The target is the Complex 1 LYR protein domain-containing protein from Agaricomycetes.

Target sequence: MPPLSGLQRDVFAMYRRALRMAARKDPAKRADWTTFIRYTFRTRATSVGPRDIGAIEYLLRQGRKQLELYESPSVRDCSVTSEMHAWEEGRRRRWRNEEESR

Starting nanobody, numbered sequentially along its chain: QVQLVESGGGLVQAGGSLRLSCAASGSISNFEILGWYRQAPGKQRELVAVIVNGAVRAYADSVEGRSTISSDNAKNTVYLQLSSLKPEDTAVYYCNAEALRRGRGYTLEDYWGQGTQVTVSS

A model of the two together, with the target as the first chain:
């Protein structure tokens, strides 16, 4: 079983890689890809406990496979739902006043 | 151009506590990753604590249970609370931020402060 700090490092490296993938997309699509990546990371990260090693490892494996697909030049668009748009808009409005966390 | 300025370092006795602050010259809400690193003399810079996506926090094993990373978005400031300090915590502590910059094709860029010295005496 990998140590928890190593697993956290892998999660963050994948997030960085996903953001870089979004940055390489068509300029017209980059905002949508970035919203998709942020939303997906937030929802998956908050869906598991920080010590749930098996669930985190599962999400890492699934995320790696998905990211390999997204990195293909033939994958040009992503589906950004109205929920994701609303979340991103709310995130920008709320962060100044309420996103203090421990 | 984002600037990060650390403060709160100093000389402290073993077992003591310190709170480090990192003031950003711009909005911290656009940073994807905010963190603290440290570098002791003759050693490589190592991660101490990080906030990712504004939601997920992680800590190096060496400070787990003795440190807390937090942010105050209204003040554009990131904090590192260190307690139960040990001589091996002696290092220069650096604030780090990573952000997507839209002007040149959405690149993920690093920003670093100049560092603040923490010295823990036995």
């Amino acid at each position: 079983m990998p140590p928890l700090s190593g697993l956290q490092r892998d999660v963050f490296a994948m997030y960085r890689r996903a953001l870089r993938m979004a940055a390489r997309k068509d300029p017209a699509k980059r905002a949508d890809w970035t919203t998709f990546i942020r939303y997906t990371f937030r929802t998956r990260a908050t869906s598991v406990g920080p010590r749930d090693i098996g669930a985190i490892e599962y999400l890492l494996r699934q995320g790696r496979k998905q990211l390999e697909l997204y990195e293909s030049p033939s994958v040009r668009d992503c589906s950004v739902t109205s929920e994701m748009h609303a979340w991103e808009e709310g995130r920008r409005r709320r962060w100044r006043n309420e996103e203090e966390s421990r | 151009q984002v600037q990060l300025v650390e403060s709160g370092g100093g000389l402290v006795q073993a077992g003591g506590s310190l709170r480090l602050s990192c003031a950003a010259s711009g909005s911290i809400s656009n940073f994807e990753i905010l963190g603290w690193y440290r570098q002791a003399p003759g050693k490589q810079r190592e991660l101490v604590a990080v906030i990712v996506n504004g939601a997920v926090r992680a800590y190096a094993d060496s400070v787990e249970g003795r440190s807390t990373i937090s942010s105050d978005n209204a003040k554009n400031t990131v904090y590192l609370q260190l307690s139960s300090l040990k001589p091996e915590d002696t290092a220069v502590y650096y604030c780090n931020a990573e952000a997507l910059r839209r002007g040149r094709g959405y690149t993920l860029e690093d920003y670093w402060g100049q560092g603040t010295q923490v010295t823990v005496s036995s």

All structures and binding outcomes here are computed predictions, not experimental measurements.

The first design swaps the binder's Val52 to Ile in CDR2, which is predicted to impair binding. Valine rests against the target's Phe12, Tyr15 and Phe41. Isoleucine may crowd this aromatic patch in the starting context, but the variant cannot be placed reliably enough to tell.

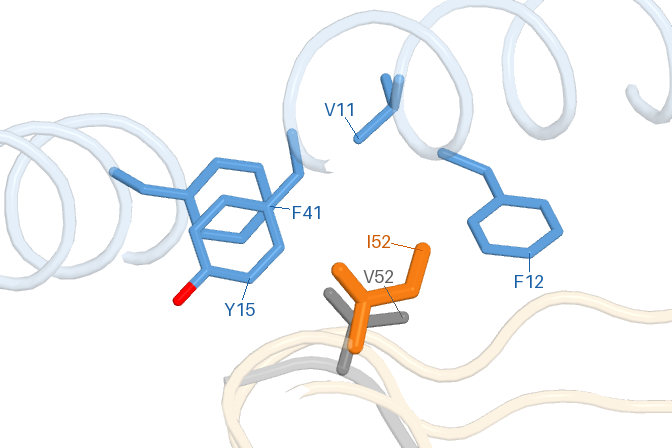
Val52 to Ile beside target Val11, Phe12, Tyr15 and Phe41, with the old side chain gray, the new one orange and the target's residues blue. In every panel, a dashed line is a polar contact in that particular model; the text goes by what most predictions agree on, which may be fewer bonds.

Swapping Gly103 to Ser in CDR3 is predicted to improve binding greatly. Neither residue holds a steady contact, but the binder gains hydrogen bonds from Tyr37 to target Arg16 and from the Arg57 backbone to target Gln8. Serine may act indirectly by restricting the loop's flexibility. This design becomes the parent sequence.

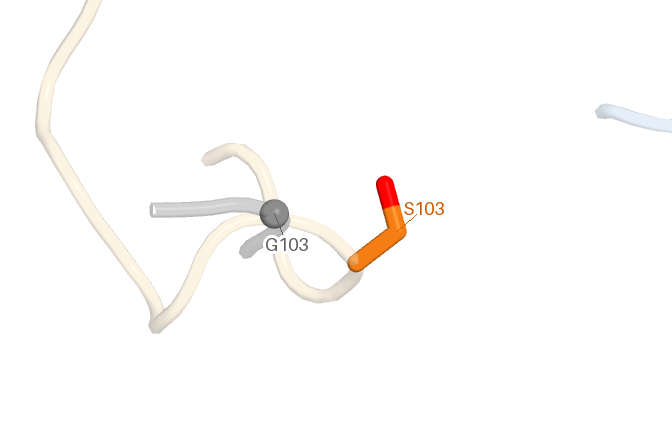
Gly103 to Ser, with no target residue near enough to draw.

Combining Ala55 to Leu in CDR2 with Glu98 to Thr and Leu100 to Tyr in CDR3 is predicted to be strongly deleterious, and no reliable pose emerges. Threonine cannot keep Glu98's salt bridge to target Arg16, and tyrosine may fit poorly where leucine meets target Leu19 and Thr34. Ala55 only grazes the target. The parent sequence stays.

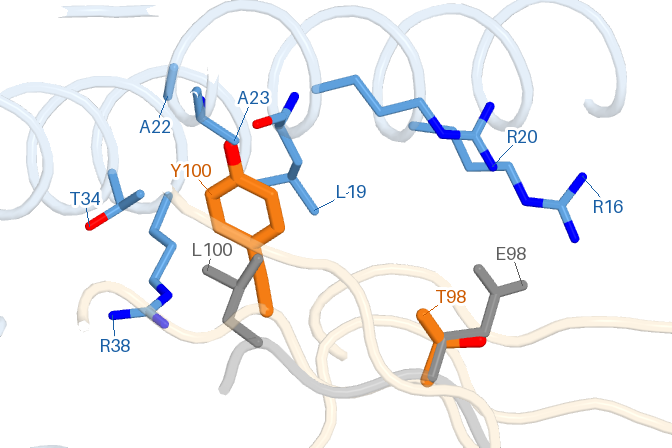
Leu100 to Tyr and Glu98 to Thr, overlaid on the parent's pose, near target Arg16, Leu19 and Thr34.

Val52 to Ile, now on the Ser103 parent sequence, is again predicted to impair binding. Isoleucine touches the same aromatic residues, but binder Leu47 and Val56 lose contact with target Arg9 and Val11, and the Tyr59 backbone bond moves from target Arg9 to Gln8. The extra bulk may displace neighboring contacts.

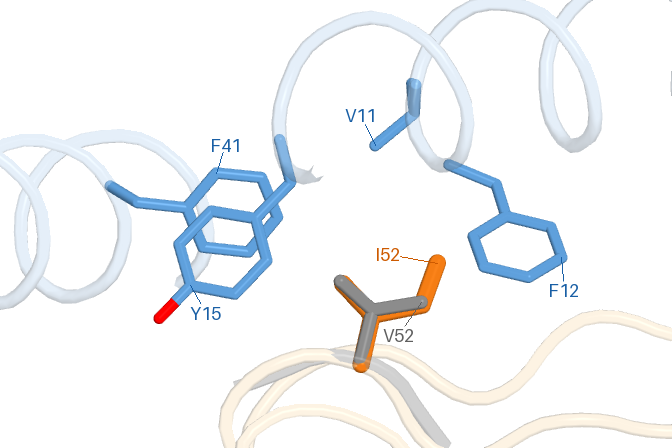
Val52 to Ile beside target Val11, Phe12, Tyr15 and Phe41.

A design with Asn30 to Asp in CDR1, Val52 to Ile and Tyr106 to Phe in CDR3 is predicted to impair binding severely. Aspartate gains salt bridges to target Arg38 and Arg91, and phenylalanine keeps tyrosine's contacts with target Arg30, Ala31 and Thr34. Binder Val56 and Arg57 lose their hold on target Val11 and Gln8, though this hardly explains so large a setback.

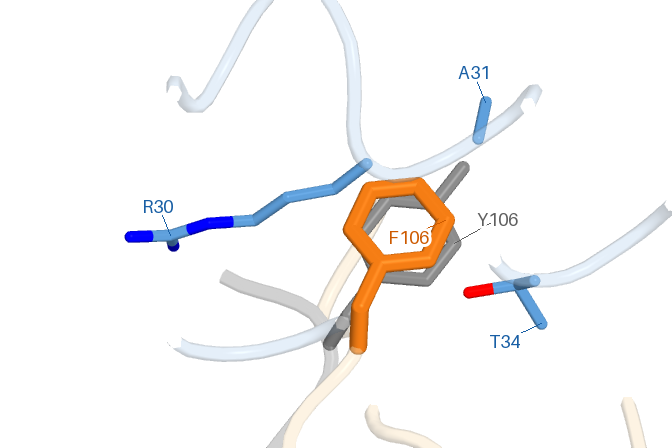
Tyr106 to Phe beside target Arg30, Ala31 and Thr34.

On its own, Arg57 to Ile in CDR2 is predicted to be highly deleterious, leaving the binder's placement uncertain. Arg57 bonds to target Gln8 through its backbone, which isoleucine could also do, so the contacts do not explain the result.

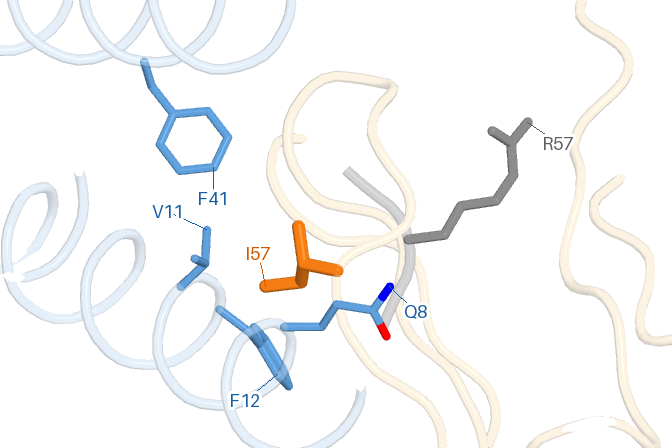
Arg57 to Ile, overlaid on the parent's pose, near target Gln8, Val11, Phe12 and Phe41.

Together, Ala58 to Pro in CDR2 and Gly105 to Arg and Tyr106 to Arg in CDR3 are predicted to impair binding greatly, with no dependable pose. In the parent sequence, Ala58 touches target Gln8, while Gly105 and Tyr106 engage target Arg30. The new arginines may be repelled there, and proline may distort the CDR2 strand.

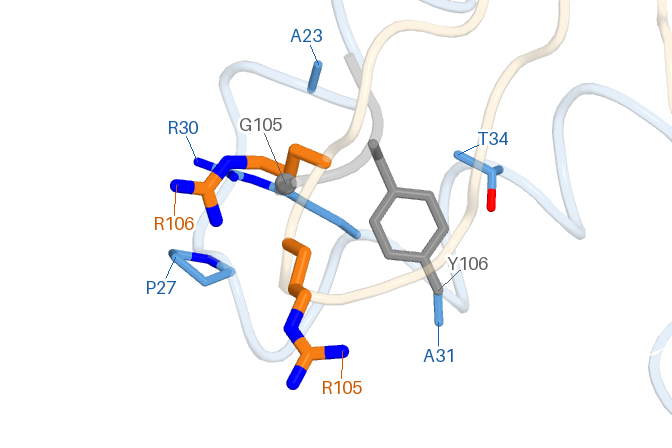
Gly105 to Arg and Tyr106 to Arg, overlaid on the parent's pose, near target Arg30, Ala31 and Thr34.

The swaps Ser27 to Thr and Glu32 to Pro in CDR1, with Tyr106 to Ser, are predicted to be strongly deleterious, and the complex is again uncertain. Proline cannot reproduce Glu32's hydrogen bond to target Tyr15 or its salt bridge to target Arg38. Serine gives up the ring lying against target Arg30, while threonine might disturb Ser27's contacts with target Trp95 and Glu98.

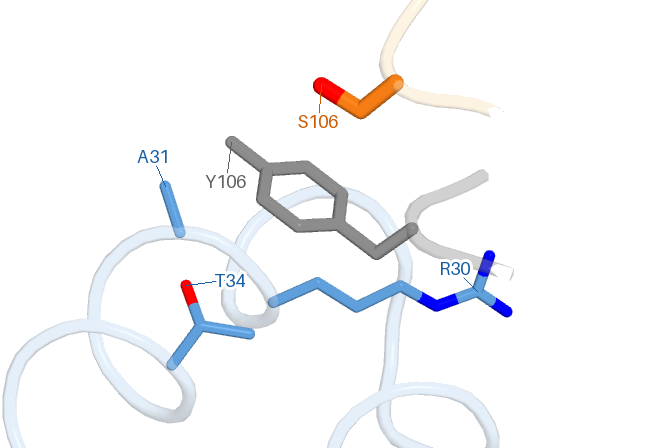
Tyr106 to Ser, overlaid on the parent's pose, near target Arg30, Ala31 and Thr34.

Glu32 to Asp, Val52 to Ile and the CDR3 swap Arg101 to Asn are jointly predicted to improve binding. The shorter acid keeps its bonds to target Tyr15 and Arg38 and now also packs against Tyr15. Isoleucine retains the aromatic contacts, and position 101 has no steady partner before or after. Binder Leu100 gains contacts with target Ala23 and Arg38. Closer seating or reduced positive charge may help, but no swap can be credited alone. All three enter the parent sequence.

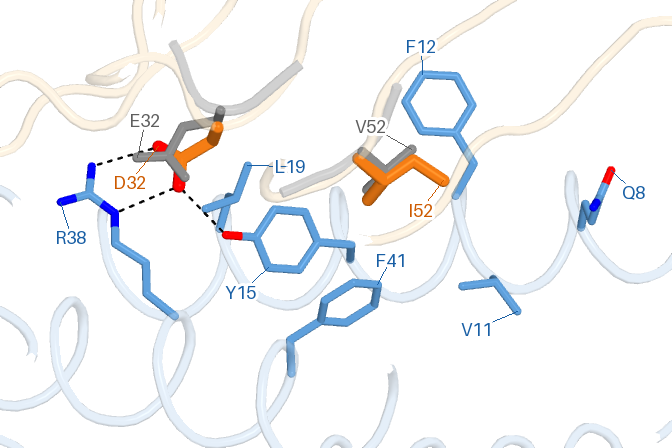
Val52 to Ile and Glu32 to Asp among target Phe12, Tyr15, Leu19, Arg38 and Phe41.

Changing CDR2 by Asn53 to Ala, Arg57 to Tyr and Tyr59 to Leu is predicted to impair binding sharply. Asn53 hydrogen-bonds to target Tyr15, Arg42 and the Arg38 backbone, whereas alanine merely touches Tyr15. Position 57 loses its bond to target Gln8, and position 59 remains marginal. Loss of the asparagine network is a plausible cause.

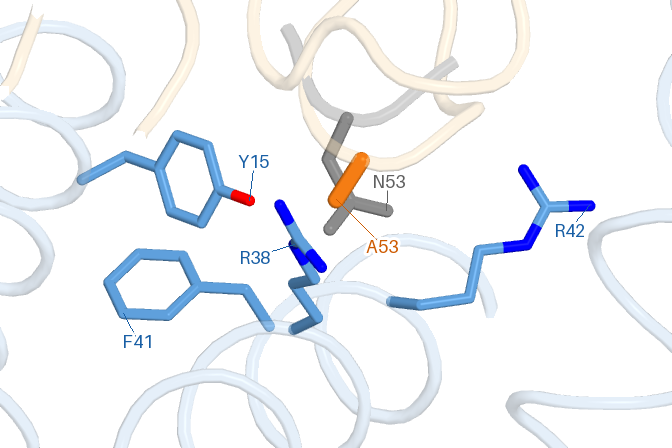
Asn53 to Ala beside target Tyr15, Arg38, Phe41 and Arg42.

A design carrying Ser27 to Lys and Ile33 to Glu in CDR1, plus Val50 to Trp in CDR2, is predicted to be highly deleterious and cannot be docked with confidence. Glutamate would bury charge where Ile33 meets target Phe12, Tyr15 and Leu19. Tryptophan may overfill Val50's space against Phe12, and lysine replaces a small residue beside target Trp95.

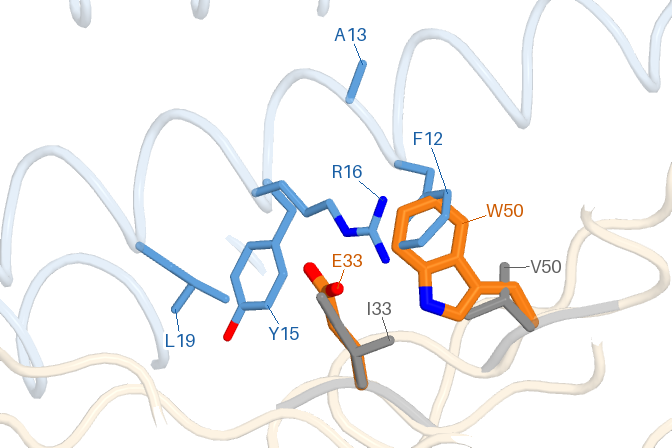
Ile33 to Glu and Val50 to Trp, overlaid on the parent's pose, near target Phe12, Tyr15, Arg16 and Leu19.

Pairing Ala55 to Val with Leu100 to Thr is predicted to impair binding. Valine gains packing against target Arg42 and Thr46, but threonine loses leucine's contacts with target Leu19 and Ala23. Binder Ile33 and Leu108 also leave Leu19, suggesting that this patch needs nonpolar cover.

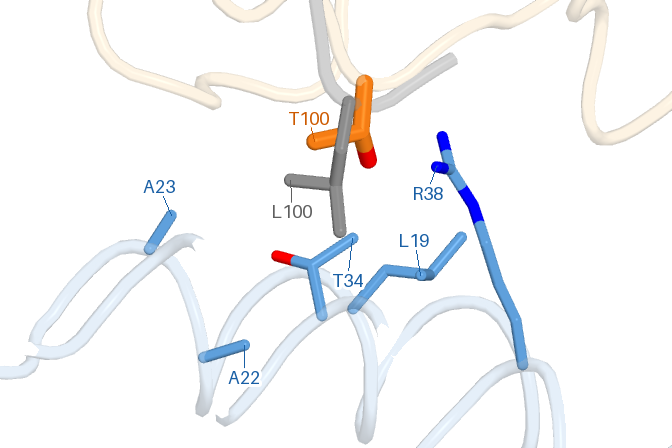
Leu100 to Thr beside target Leu19, Ala23, Thr34 and Arg38.

Leu100 to Val with Arg102 to Pro, both in CDR3, is predicted to be neutral. Valine still reaches target Leu19 and Thr34 but loses Ala23 and the backbone bond to Arg38. Proline has no steady contact, yet removes a positive charge beside target Arg92. These effects may cancel, and the parent sequence is unchanged.

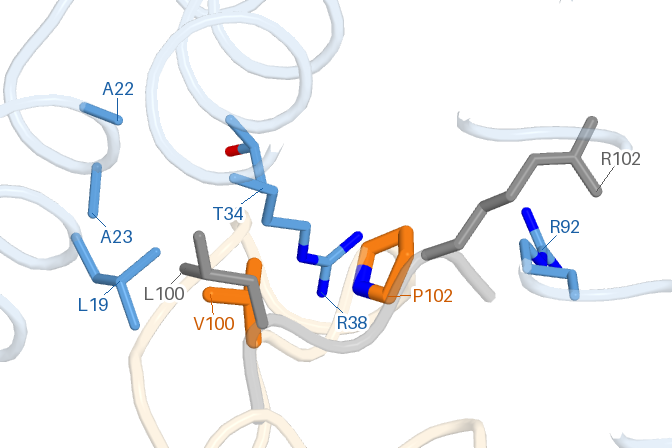
Leu100 to Val and Arg102 to Pro, with target Leu19, Ala23, Thr34, Arg38 and Arg92.

The CDR3 pair Asn96 to Leu and Leu100 to Asp is predicted to impair binding greatly. Position 96 loses only a glancing contact with target Arg16. Aspartate forms a salt bridge to target Arg38 but abandons Leu19, Ala23 and Thr34, and the binder's Gly105 loses its bond to target Arg30. The charge pair apparently cannot replace the packing.

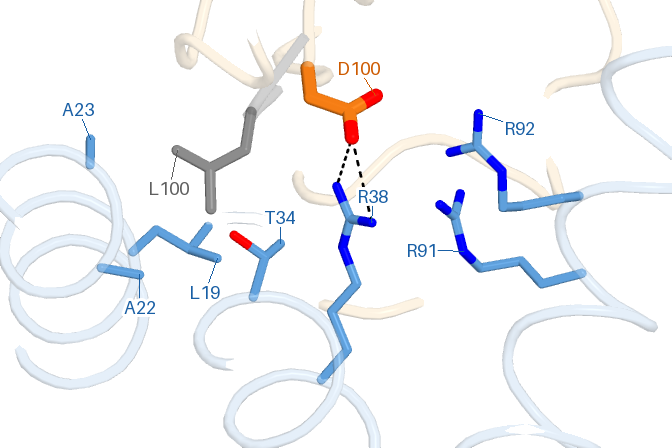
Leu100 to Asp near target Leu19, Ala23, Thr34 and Arg38.

Arg57 to Ile together with Arg102 to Pro is predicted to be beneficial. Isoleucine keeps the backbone bond to target Gln8, while proline ends the like-charge pairing with target Arg92 and lies against target Trp95. Binder Val2, Ser27 and Ser29 gain contacts with target Trp95, Glu98 and Arg94, respectively. Relieved repulsion may let that helix settle closer, although the earlier results with these swaps suggest that context matters. Both join the parent sequence.

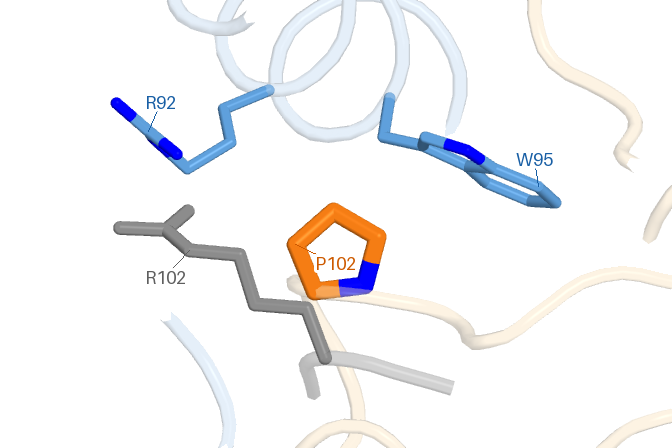
Arg102 to Pro beside target Arg92 and Trp95.

Reverting Ile52 to Val while swapping Tyr106 to Asp is predicted to leave binding about the same. Valine covers the same aromatic residues. Aspartate loses target Thr34 but still touches Arg30, bonds to the Ala31 backbone and pairs with Arg92, perhaps compensating for the missing ring. Neither swap is kept.

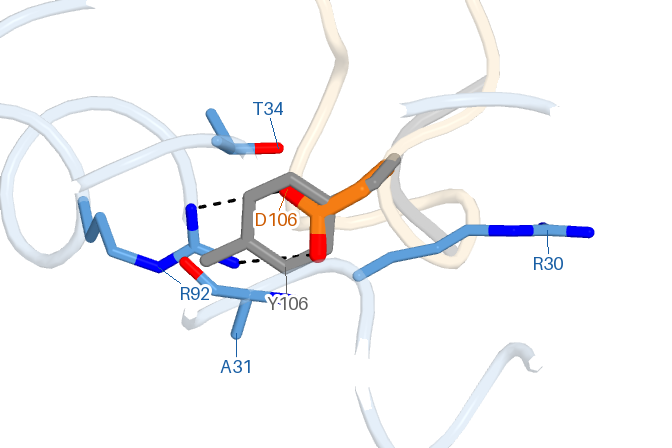
Tyr106 to Asp beside target Arg30, Ala31, Thr34 and Arg92.

Ala58 to Leu with the CDR3 swap Leu108 to Asp is predicted to be strongly deleterious. The larger residue at 58 adds target Phe12 to its contacts with Gln8 and Arg9, while aspartate leaves target Leu19 and only brushes Arg20. The binder shifts and loses contacts with target Arg94, Trp95 and Glu98. Either crowding or lost nonpolar packing could be responsible.

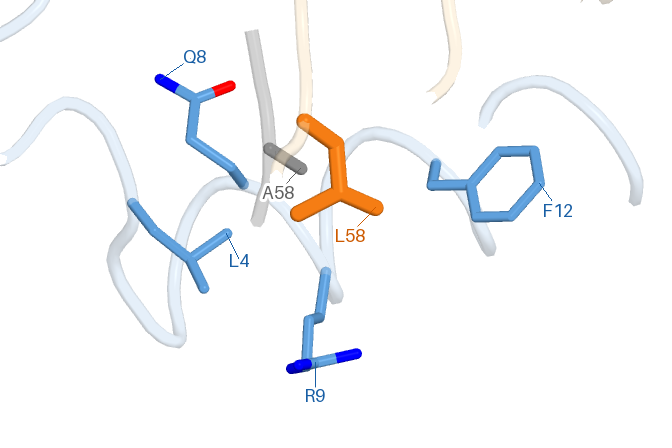
Ala58 to Leu beside target Leu4, Gln8, Arg9 and Phe12.

The single swap Asp32 to Ser is predicted to impair binding severely, with no trustworthy pose. Aspartate bonds to target Tyr15, touches Leu19 and forms a salt bridge with Arg38. Serine is shorter and uncharged, so the result suggests that the acid anchors CDR1.

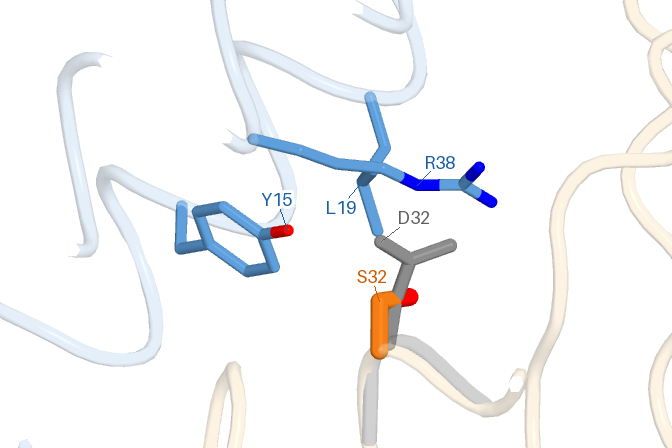
Asp32 to Ser, overlaid on the parent's pose, near target Tyr15, Leu19 and Arg38.

Combining Ile33 to Trp, Tyr59 to Gln and Pro102 to Trp is predicted to be highly deleterious, and placement is unreliable. In the parent sequence, Ile33 fits against target Phe12 and Tyr15, the Tyr59 backbone bonds to target Arg9, and Pro102 touches target Trp95. Either tryptophan may be too bulky.

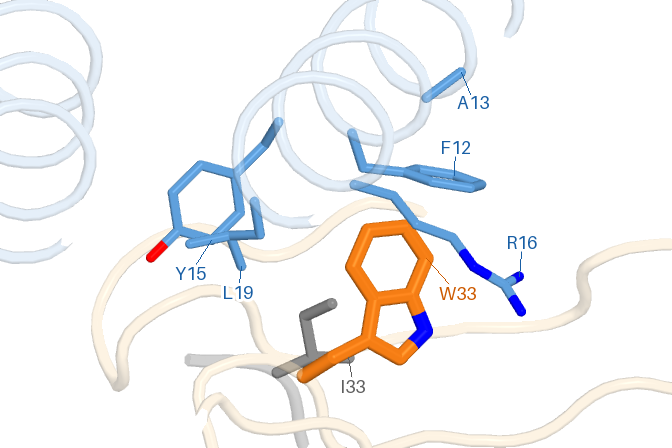
Ile33 to Trp near target Phe12, Tyr15, Arg16 and Leu19.

The best design carries Glu32 to Asp, Val52 to Ile, Arg57 to Ile, Arg101 to Asn, Arg102 to Pro and Gly103 to Ser. It has a confidently modelled interface and is predicted to bind far better than the start.

Final sequence: QVQLVESGGGLVQAGGSLRLSCAASGSISNFDILGWYRQAPGKQRELVAVIINGAVIAYADSVEGRSTISSDNAKNTVYLQLSSLKPEDTAVYYCNAEALNPSRGYTLEDYWGQGTQVTVSS

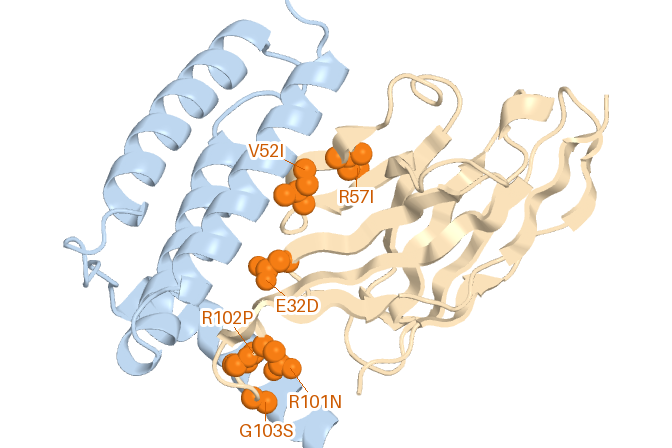
The final complex, with the target pale blue, the binder pale orange and side chains that differ from the start as orange spheres.

The predictions favor a binder that covers the target's Phe12, Tyr15, Leu19 and Phe41 with moderately sized nonpolar side chains: Ile33, Val50, valine or isoleucine at 52 depending on context, Leu100 and Leu108. Around this core they favor an acid at binder position 32 for target Tyr15 and Arg38, Asn53 for target Tyr15 and Arg42, and binder Glu98 for target Arg16. Of these polar anchors, only position 32 is tested in isolation.

In CDR3, the predictions favor Ser103 and a 101 to 103 stretch free of arginine, with Pro102 against target Trp95. Binder position 106 accepts tyrosine or, alongside Val52, aspartate. Although the target is rich in arginine, an added salt bridge does not ensure a predicted gain. Judging mostly from combined swaps, the changes to avoid are polar or charged residues at binder positions 33, 100 and 108, bulky ones at 33, 50 and 58, new positive charge near target Arg30, and loss of the acid at binder position 32.